Engineer: This site mixes greasy side chains with threonine hydroxyls, loop backbone and an aspartate, so a binder has to cover nonpolar surface without stranding polar groups. The target is subunit IIB of a bacterial PTS sugar transporter.

Target sequence: MRKYKIIVACGTAIATSTHVALKVEELLQKRGKEVNIVQCRVQEIPSFLDGASVVISTTIVPFDLDIPVIDGIPFLTGVGIKEVINKIDDVLEKEADNSQKQ

Starting design, a helical minibinder of 78 residues: SNLSIKQLKRKFKRLESKLKDLKKNPKKLDPKIVQSIIQSFQRDYRAWLQHGGKDKARLDLIVSRVEKAVNMLEAKNQ

In silico complex, binder last:
Amino acid sequence: MRKYKIIVACGTAIATSTHVALKVEELLQKRGKEVNIVQCRVQEIPSFLDGASVVISTTIVPFDLDIPVIDGIPFLTGVGIKEVINKIDDVLEKEADNSQKQ
Amino acid sequence: SNLSIKQLKRKFKRLESKLKDLKKNPKKLDPKIVQSIIQSFQRDYRAWLQHGGKDKARLDLIVSRVEKAVNMLEAKNQ
Repeated sequence: MRKYKIIVACGTAIATSTHVALKVEELLQKRGKEVNIVQCRVQEIPSFLDGASVVISTTIVPFDLDIPVIDGIPFLTGVGIKEVINKIDDVLEKEADNSQKQ
Repeated sequence: SNLSIKQLKRKFKRLESKLKDLKKNPKKLDPKIVQSIIQSFQRDYRAWLQHGGKDKARLDLIVSRVEKAVNMLEAKNQ
């Protein structure tokens, strides 16, 4: 079973970042995915990209990344969580499929 | 959107005001979470200003994200 590296980037509020990270981990684990969450500030994202599958950010990431960036605000509003988890899950599944084709 | 930068700035301020009203009258919402959402969007807006305040596409994205959040929170309160 593959363990996925996910970056959670939030503003300056550590409690907000932890809330999002815990919810992401819980919901992906229910879908059979084990995850390693790295929490950082948006400006630190490039330092953690190695091996990362997706970035979840509650603020805009103002630079291009070669992995998907997904909006984390639904984890705060509590609305649209299923849709955003589906997007994350799809990204992880496509990555796994591409790795097998290599 | 077709809105000018001036129009988008006004729209951001209206949406920010709606979030502040939701925080004051939270009903089914956690006011600490609403405050965190406000702070996230305020950070994006301040960064946009700090980088010159002329990037229309970036402001449009900020406003779109705020509007989506307001709509979601208002629906949750019904």

Analyst: Every structure and binding outcome here comes from computation, not measurement. Each mutant is built on the best design so far and compared with it.

Engineer: What does Ala69→Leu do, in the binder's third helix?

Analyst: Predicted affinity falls sharply. Ala69 only grazes target Ile73, and with leucine there is no reliable bound arrangement. The larger side chain probably lacks room, so alanine stays.

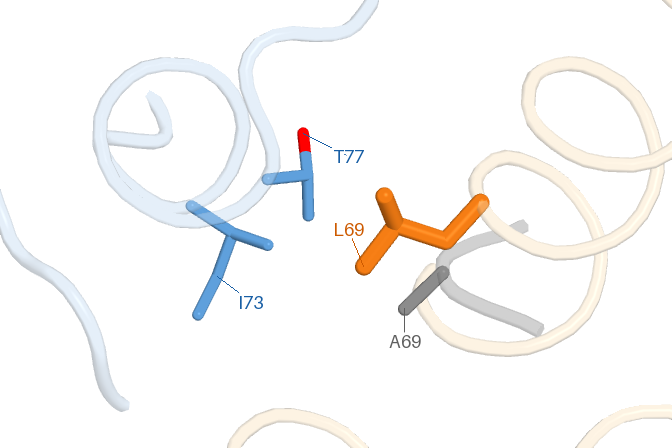
Ala69→Leu near target Ile73 and Thr77, with the old side chain gray, the new one orange and target residues blue. Each close-up shows one of several predicted models, with close polar atoms joined by dashes; only those that persist from model to model count as bonds in the text.

Engineer: And Asp44→Leu, in the second helix?

Analyst: It ranks far worse. Asp44 lies against target Thr59 and Ile60 and hydrogen-bonds to the Ile60 backbone. Leucine is similar in shape but cannot make that bond, which may be why the mutant cannot be placed with confidence.

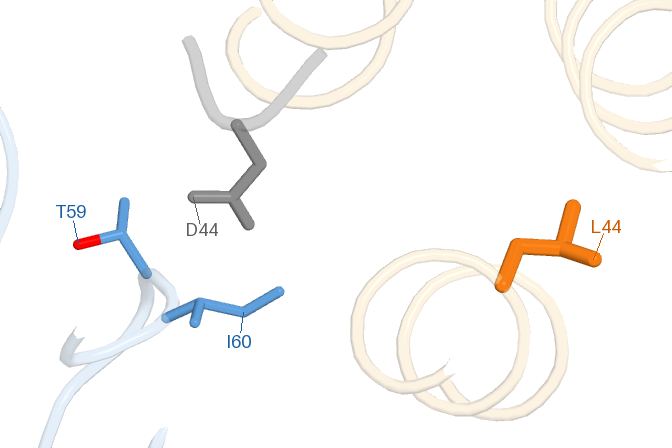
Asp44→Leu, overlaid on the earlier design's pose, with target Thr59 and Ile60.

Engineer: What about Ser36→Met, on the same helix?

Analyst: Predicted binding is greatly improved, and this becomes the best design so far. Serine touches and hydrogen-bonds to target Thr16. Methionine gives up the bond but spans target Ala15, Thr16 and Leu76, while binder Arg43 gains contact with target Thr12. Covering this largely nonpolar patch seems worth more than the hydrogen bond.

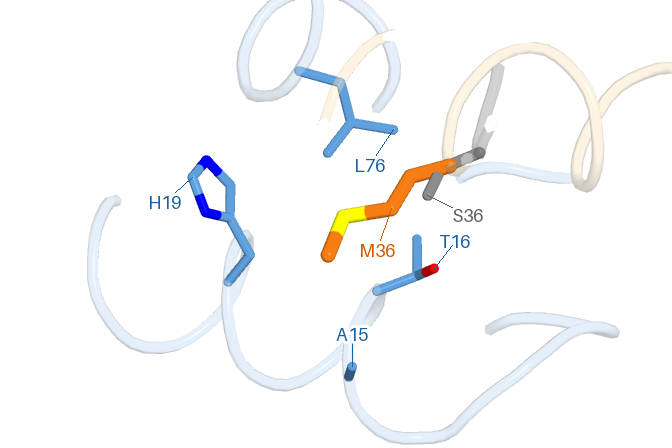
Ser36→Met with target Ala15, Thr16, His19 and Leu76.

Engineer: With Met36 in place, how does Arg65→Lys fare in the third helix?

Analyst: Predicted affinity is much lower. Arg65 forms a salt bridge with target Asp71, hydrogen-bonds to the backbone of target Thr58 and rests on target Ile60. Lysine only brushes these residues, and binder Gln39 and Arg58 lose their respective contacts with target Thr12 and Pro62. Charge alone appears insufficient: arginine's broad guanidinium group can serve two partners at once.

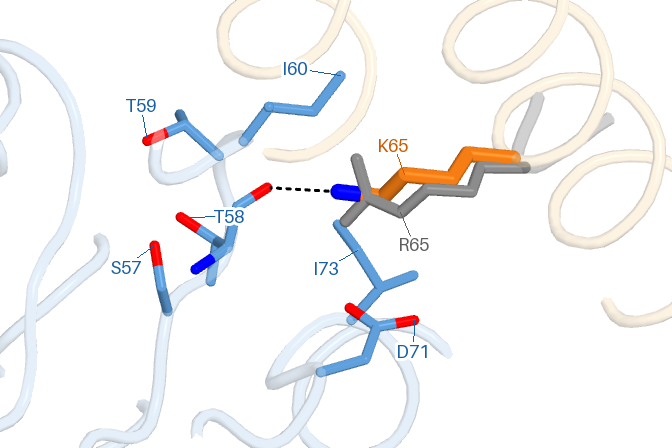
Arg65→Lys with target Thr58, Ile60, Asp71 and their neighbours.

Engineer: And Arg65→Leu?

Analyst: Predicted binding is greatly reduced, and no dependable complex emerges. Leucine can supply neither the salt bridge nor the backbone hydrogen bond, and presumably leaves target Asp71 without a partner.

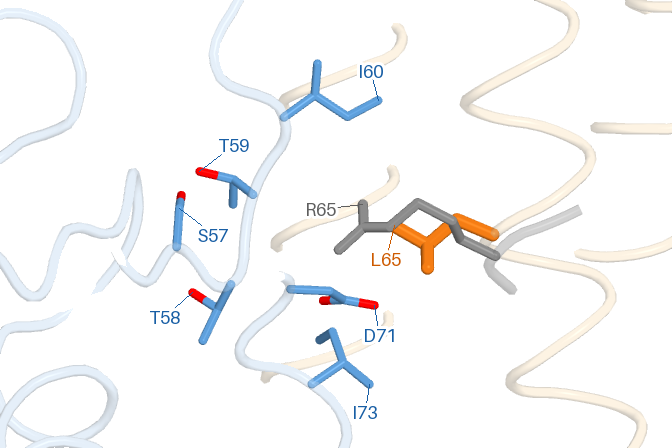
Arg65→Leu, overlaid on the earlier design's pose, near target Thr58, Ile60 and Asp71.

Engineer: What happens with Asp44→Ala?

Analyst: It ranks far worse, with the binder's placement uncertain. Alanine removes the carboxylate that bonds to the backbone of target Ile60. Since small and large nonpolar replacements both do badly, the missing polar group is a likelier cause than crowding.

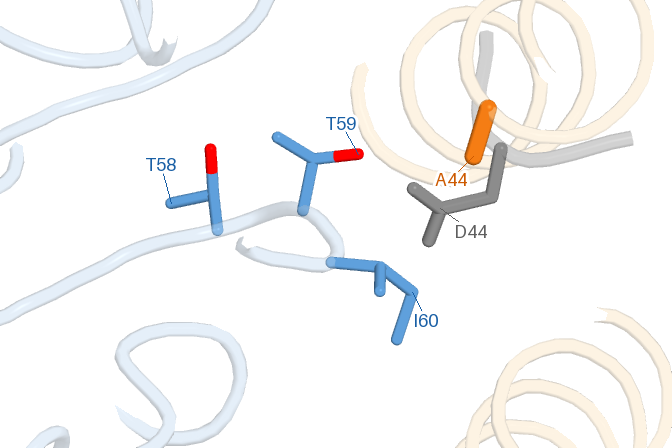
Asp44→Ala with target Thr58, Thr59 and Ile60.

Engineer: How about Ser40→Val, in the second helix?

Analyst: Predicted affinity falls steeply. Either residue touches target Thr58, and some contacts appear, including a hydrogen bond from binder Asp44 to target Thr59. However, binder Met36 loses target Thr16 and Leu76, and binder Gln39 loses target Thr12. The branched valine may shift how the helix sits.

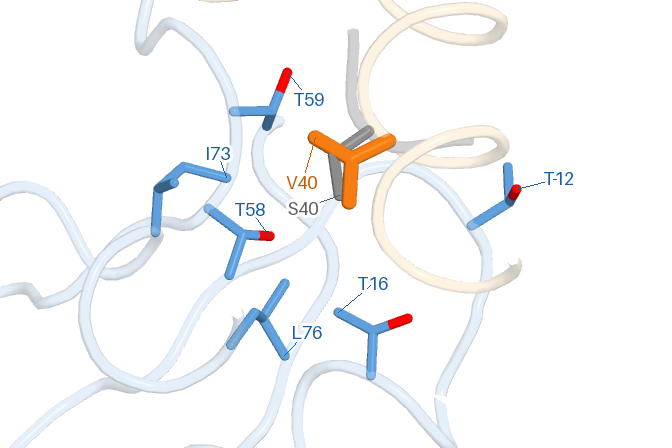
Ser40→Val among target Thr12, Thr16, Thr58, Thr59, Ile73 and Leu76.

Engineer: And its neighbour, Phe41→Leu?

Analyst: That is predicted to weaken binding. The phenyl ring rests on target Ile73, whereas leucine keeps no consistent target contact, probably for lack of reach. Binder Met72 picks up target Thr77, but binder Gln39 lets go of target Thr12.

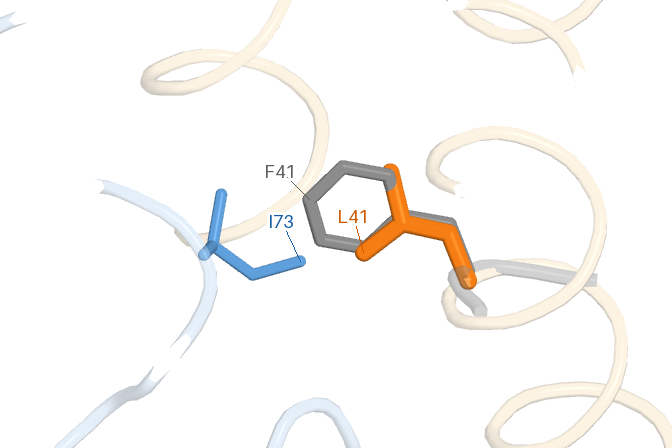
Phe41→Leu beside target Ile73.

Engineer: What does Met36→Gly do?

Analyst: Predicted binding is strongly reduced. Methionine's coverage of target Ala15, Thr16 and Leu76 shrinks to a faint touch on Thr16. Binder Ser40 gains a hydrogen bond to target Thr58, while binder Arg58 loses target Pro62. Glycine likely leaves the patch bare and may also loosen the helix.

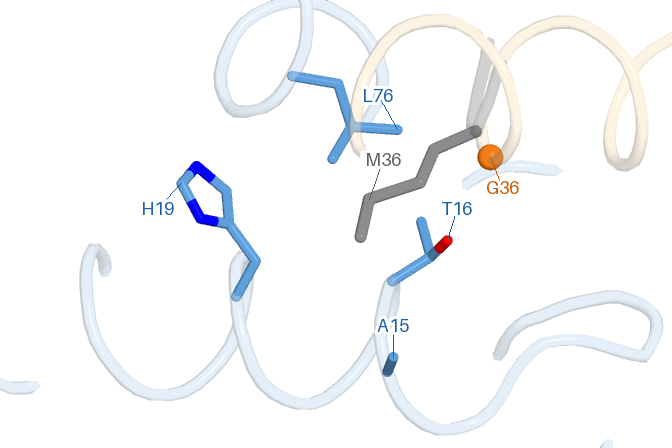
Met36→Gly with target Ala15, Thr16, His19 and Leu76.

Engineer: And Leu73→Asn, near the end of the binder's third helix?

Analyst: This mutant ranks much worse. Leucine sits against target Thr77, which asparagine scarcely reaches, although binder Lys76 gains contact with target Val79. Asparagine is polar and a poorer helix former, so the cost could involve the binder's own structure too.

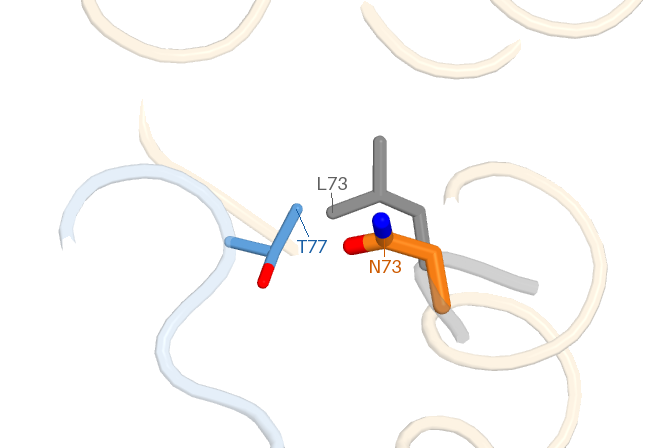
Leu73→Asn beside target Thr77.

Engineer: What about Met72→Ile, next door?

Analyst: Predicted affinity rises, and the edit is carried forward. Both side chains contact target Val79, and binder Leu73 actually loses its contact with target Thr77, so the contacts do not explain the gain. One possibility is that the less flexible isoleucine gives up less freedom on binding.

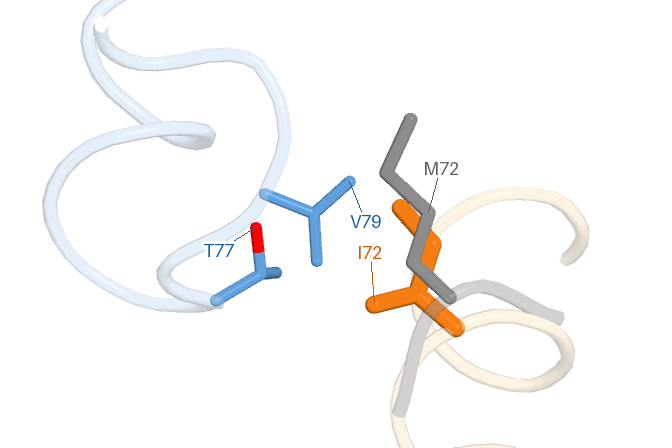
Met72→Ile with target Thr77 and Val79.

Engineer: On that design, how does Met36→Arg do?

Analyst: Predicted affinity is lower. Arginine still lies along target Ala15 and Thr16 but misses target Leu76. Its long stem seems to replace part of methionine, while its charged tip is a poor match for a leucine surface.

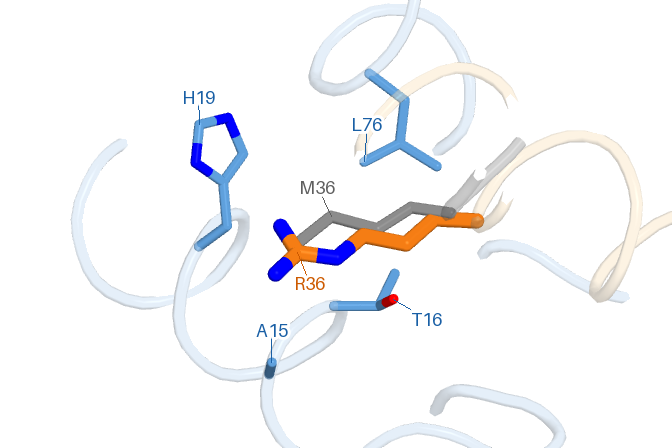
Met36→Arg with target Ala15, Thr16, His19 and Leu76.

Engineer: And Gln39→Leu, in the second helix?

Analyst: Predicted binding is essentially unchanged, so glutamine stays. Both residues lean on target Thr12, suggesting that this contact accepts either a polar or a nonpolar side chain.

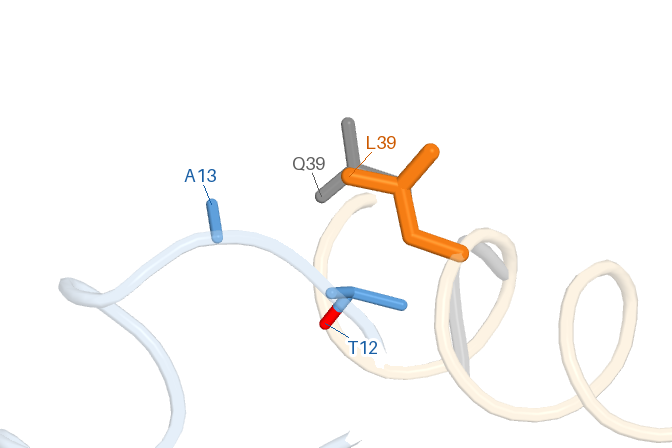
Gln39→Leu with target Thr12 and Ala13.

Engineer: What does Ser40→Val do now that the binder carries Ile72?

Analyst: It ranks worse. Valine keeps serine's contact with target Thr58, but binder Met36 again loses target Leu76. The same loss in both backgrounds supports the idea that extra bulk here disturbs packing one helical turn away.

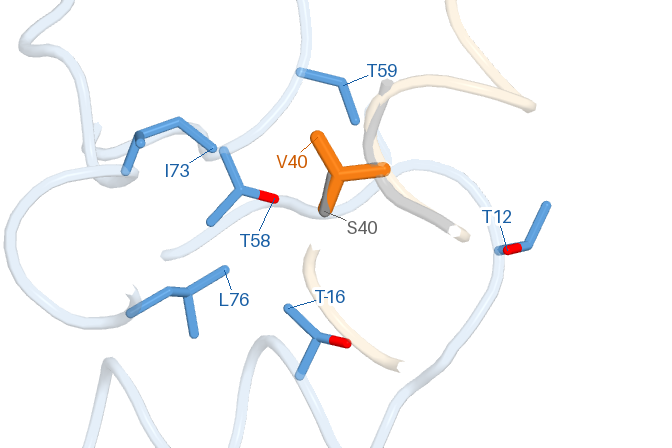
Ser40→Val with target Thr16, Thr58, Leu76 and nearby residues.

Engineer: How about Ile37→His, also in the second helix?

Analyst: It is predicted to weaken binding greatly. Ile37 nestles against target Leu76 and Thr77, and the histidine mutant has no trustworthy docked position. A flat, polar ring is probably ill suited to that spot.

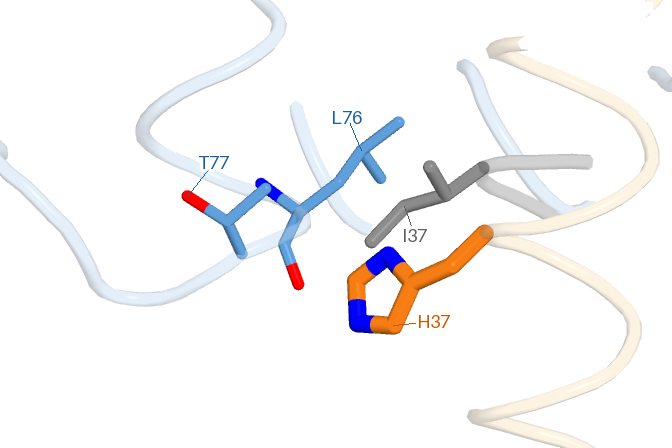
Ile37→His with target Leu76 and Thr77.

Engineer: And Ile33→Tyr, a turn earlier?

Analyst: It ranks about the same, and isoleucine is retained. Ile33 touches target His19 and Leu76, while tyrosine keeps only His19. Elsewhere, binder Arg65, Leu73 and Lys76 gain contacts with target Ile60, Thr77 and Val79, respectively, which may offset the loss.

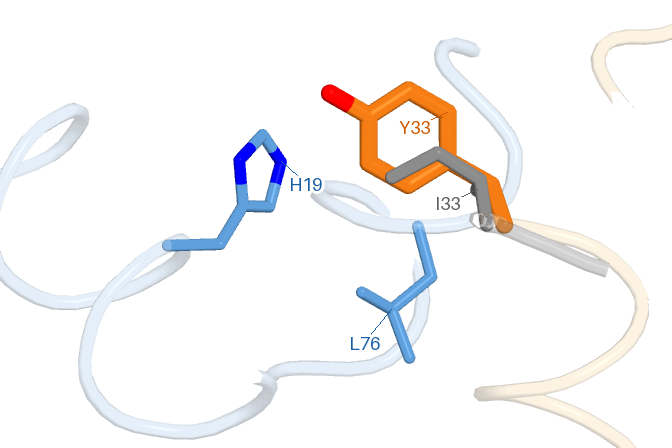
Ile33→Tyr with target His19 and Leu76.

Engineer: What follows from reversing a charge on the second helix, with Arg43→Asp?

Analyst: Predicted binding is improved, making this the best design so far. Arginine contacts target Gly11, Thr12 and Thr59 and hydrogen-bonds to the Gly11 backbone. Aspartate drops that bond and Thr59, but still touches the other two and hydrogen-bonds to both the backbone and side chain of Thr12. Binder Gln39 also gains a hydrogen bond to that threonine. A short carboxylate plausibly suits this loop because it can accept bonds from an amide and a hydroxyl together.

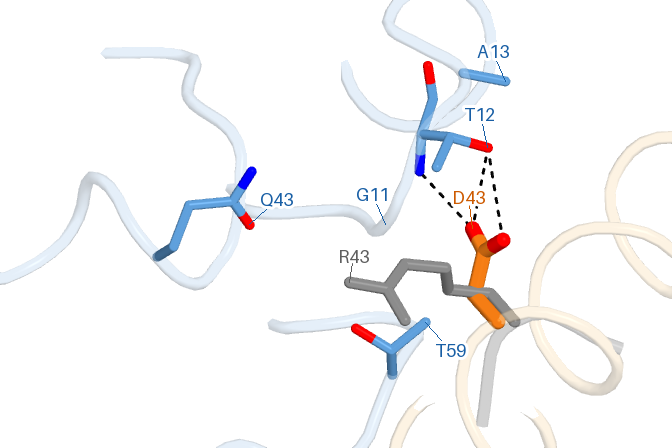
Binder Arg43→Asp with target Gly11, Thr12, Ala13 and Thr59.

Engineer: With Asp43 kept, what about Leu61→Tyr in the third helix?

Analyst: Predicted affinity is about level, so leucine remains. Either side chain covers target Ile60, and the ring apparently adds nothing useful.

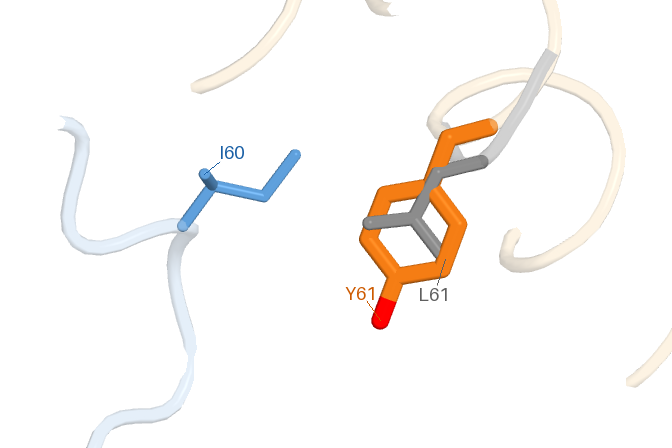
Leu61→Tyr beside target Ile60.

Engineer: And Arg65→Ser?

Analyst: Predicted binding is reduced. The salt bridge to target Asp71 and the hydrogen bond to the backbone of target Thr58 disappear, and serine makes no lasting contact. Taken with lysine and leucine, this suggests that the position needs both arginine's reach and its bonding geometry.

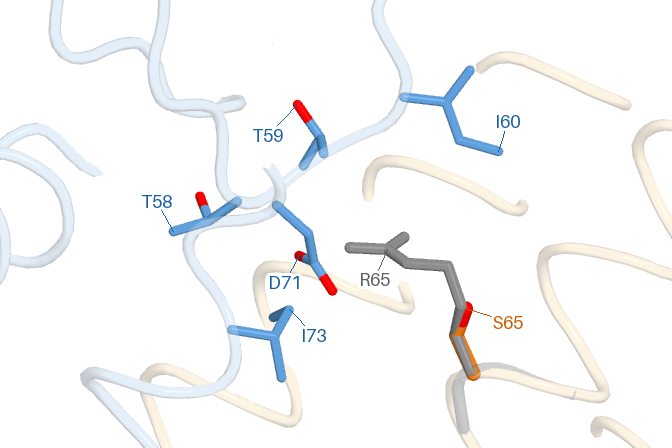
Arg65→Ser with target Thr58, Thr59, Ile60, Asp71 and Ile73.

Engineer: Which design is best overall?

Analyst: The one combining Ser36→Met, Met72→Ile and Arg43→Asp. It ranks far better than the start, and its interface is predicted with confidence.

Its sequence: SNLSIKQLKRKFKRLESKLKDLKKNPKKLDPKIVQMIIQSFQDDYRAWLQHGGKDKARLDLIVSRVEKAVNILEAKNQ

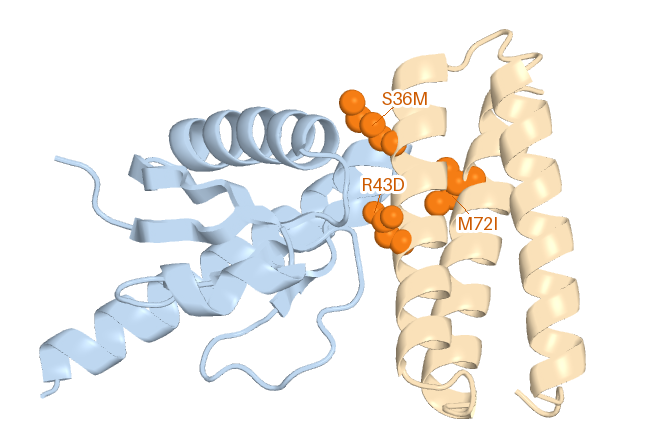
The final complex, with the target pale blue, the binder pale orange and side chains that differ from the start as orange spheres.

Engineer: So what does this target want from a binder?

Analyst: The predictions favor two helices that combine nonpolar packing with precisely placed polar groups. For packing, they favor a long, uncharged methionine at binder position 36, over target Ala15, Thr16, His19 and Leu76. Alongside it, they favor isoleucine at 37 against target Leu76 and Thr77, phenylalanine at 41 reaching target Ile73, and isoleucine at 72 on target Val79.

For polar contacts, they favor binder Asp43 bonding to target Thr12, binder Asp44 bonding to the backbone of target Ile60, and binder Arg65 linking target Asp71 with the Thr58 backbone. Binder positions 33, 39 and 61 look more tolerant, though each is judged on one replacement.

On the binder, the predictions argue against added bulk at Ser40 or Ala69, a tiny or positively charged residue at 36, a shorter side chain at 41, polar replacements at 37 or 73, and nonpolar ones at 44. They also favor keeping Arg65 over any replacement tried, even lysine.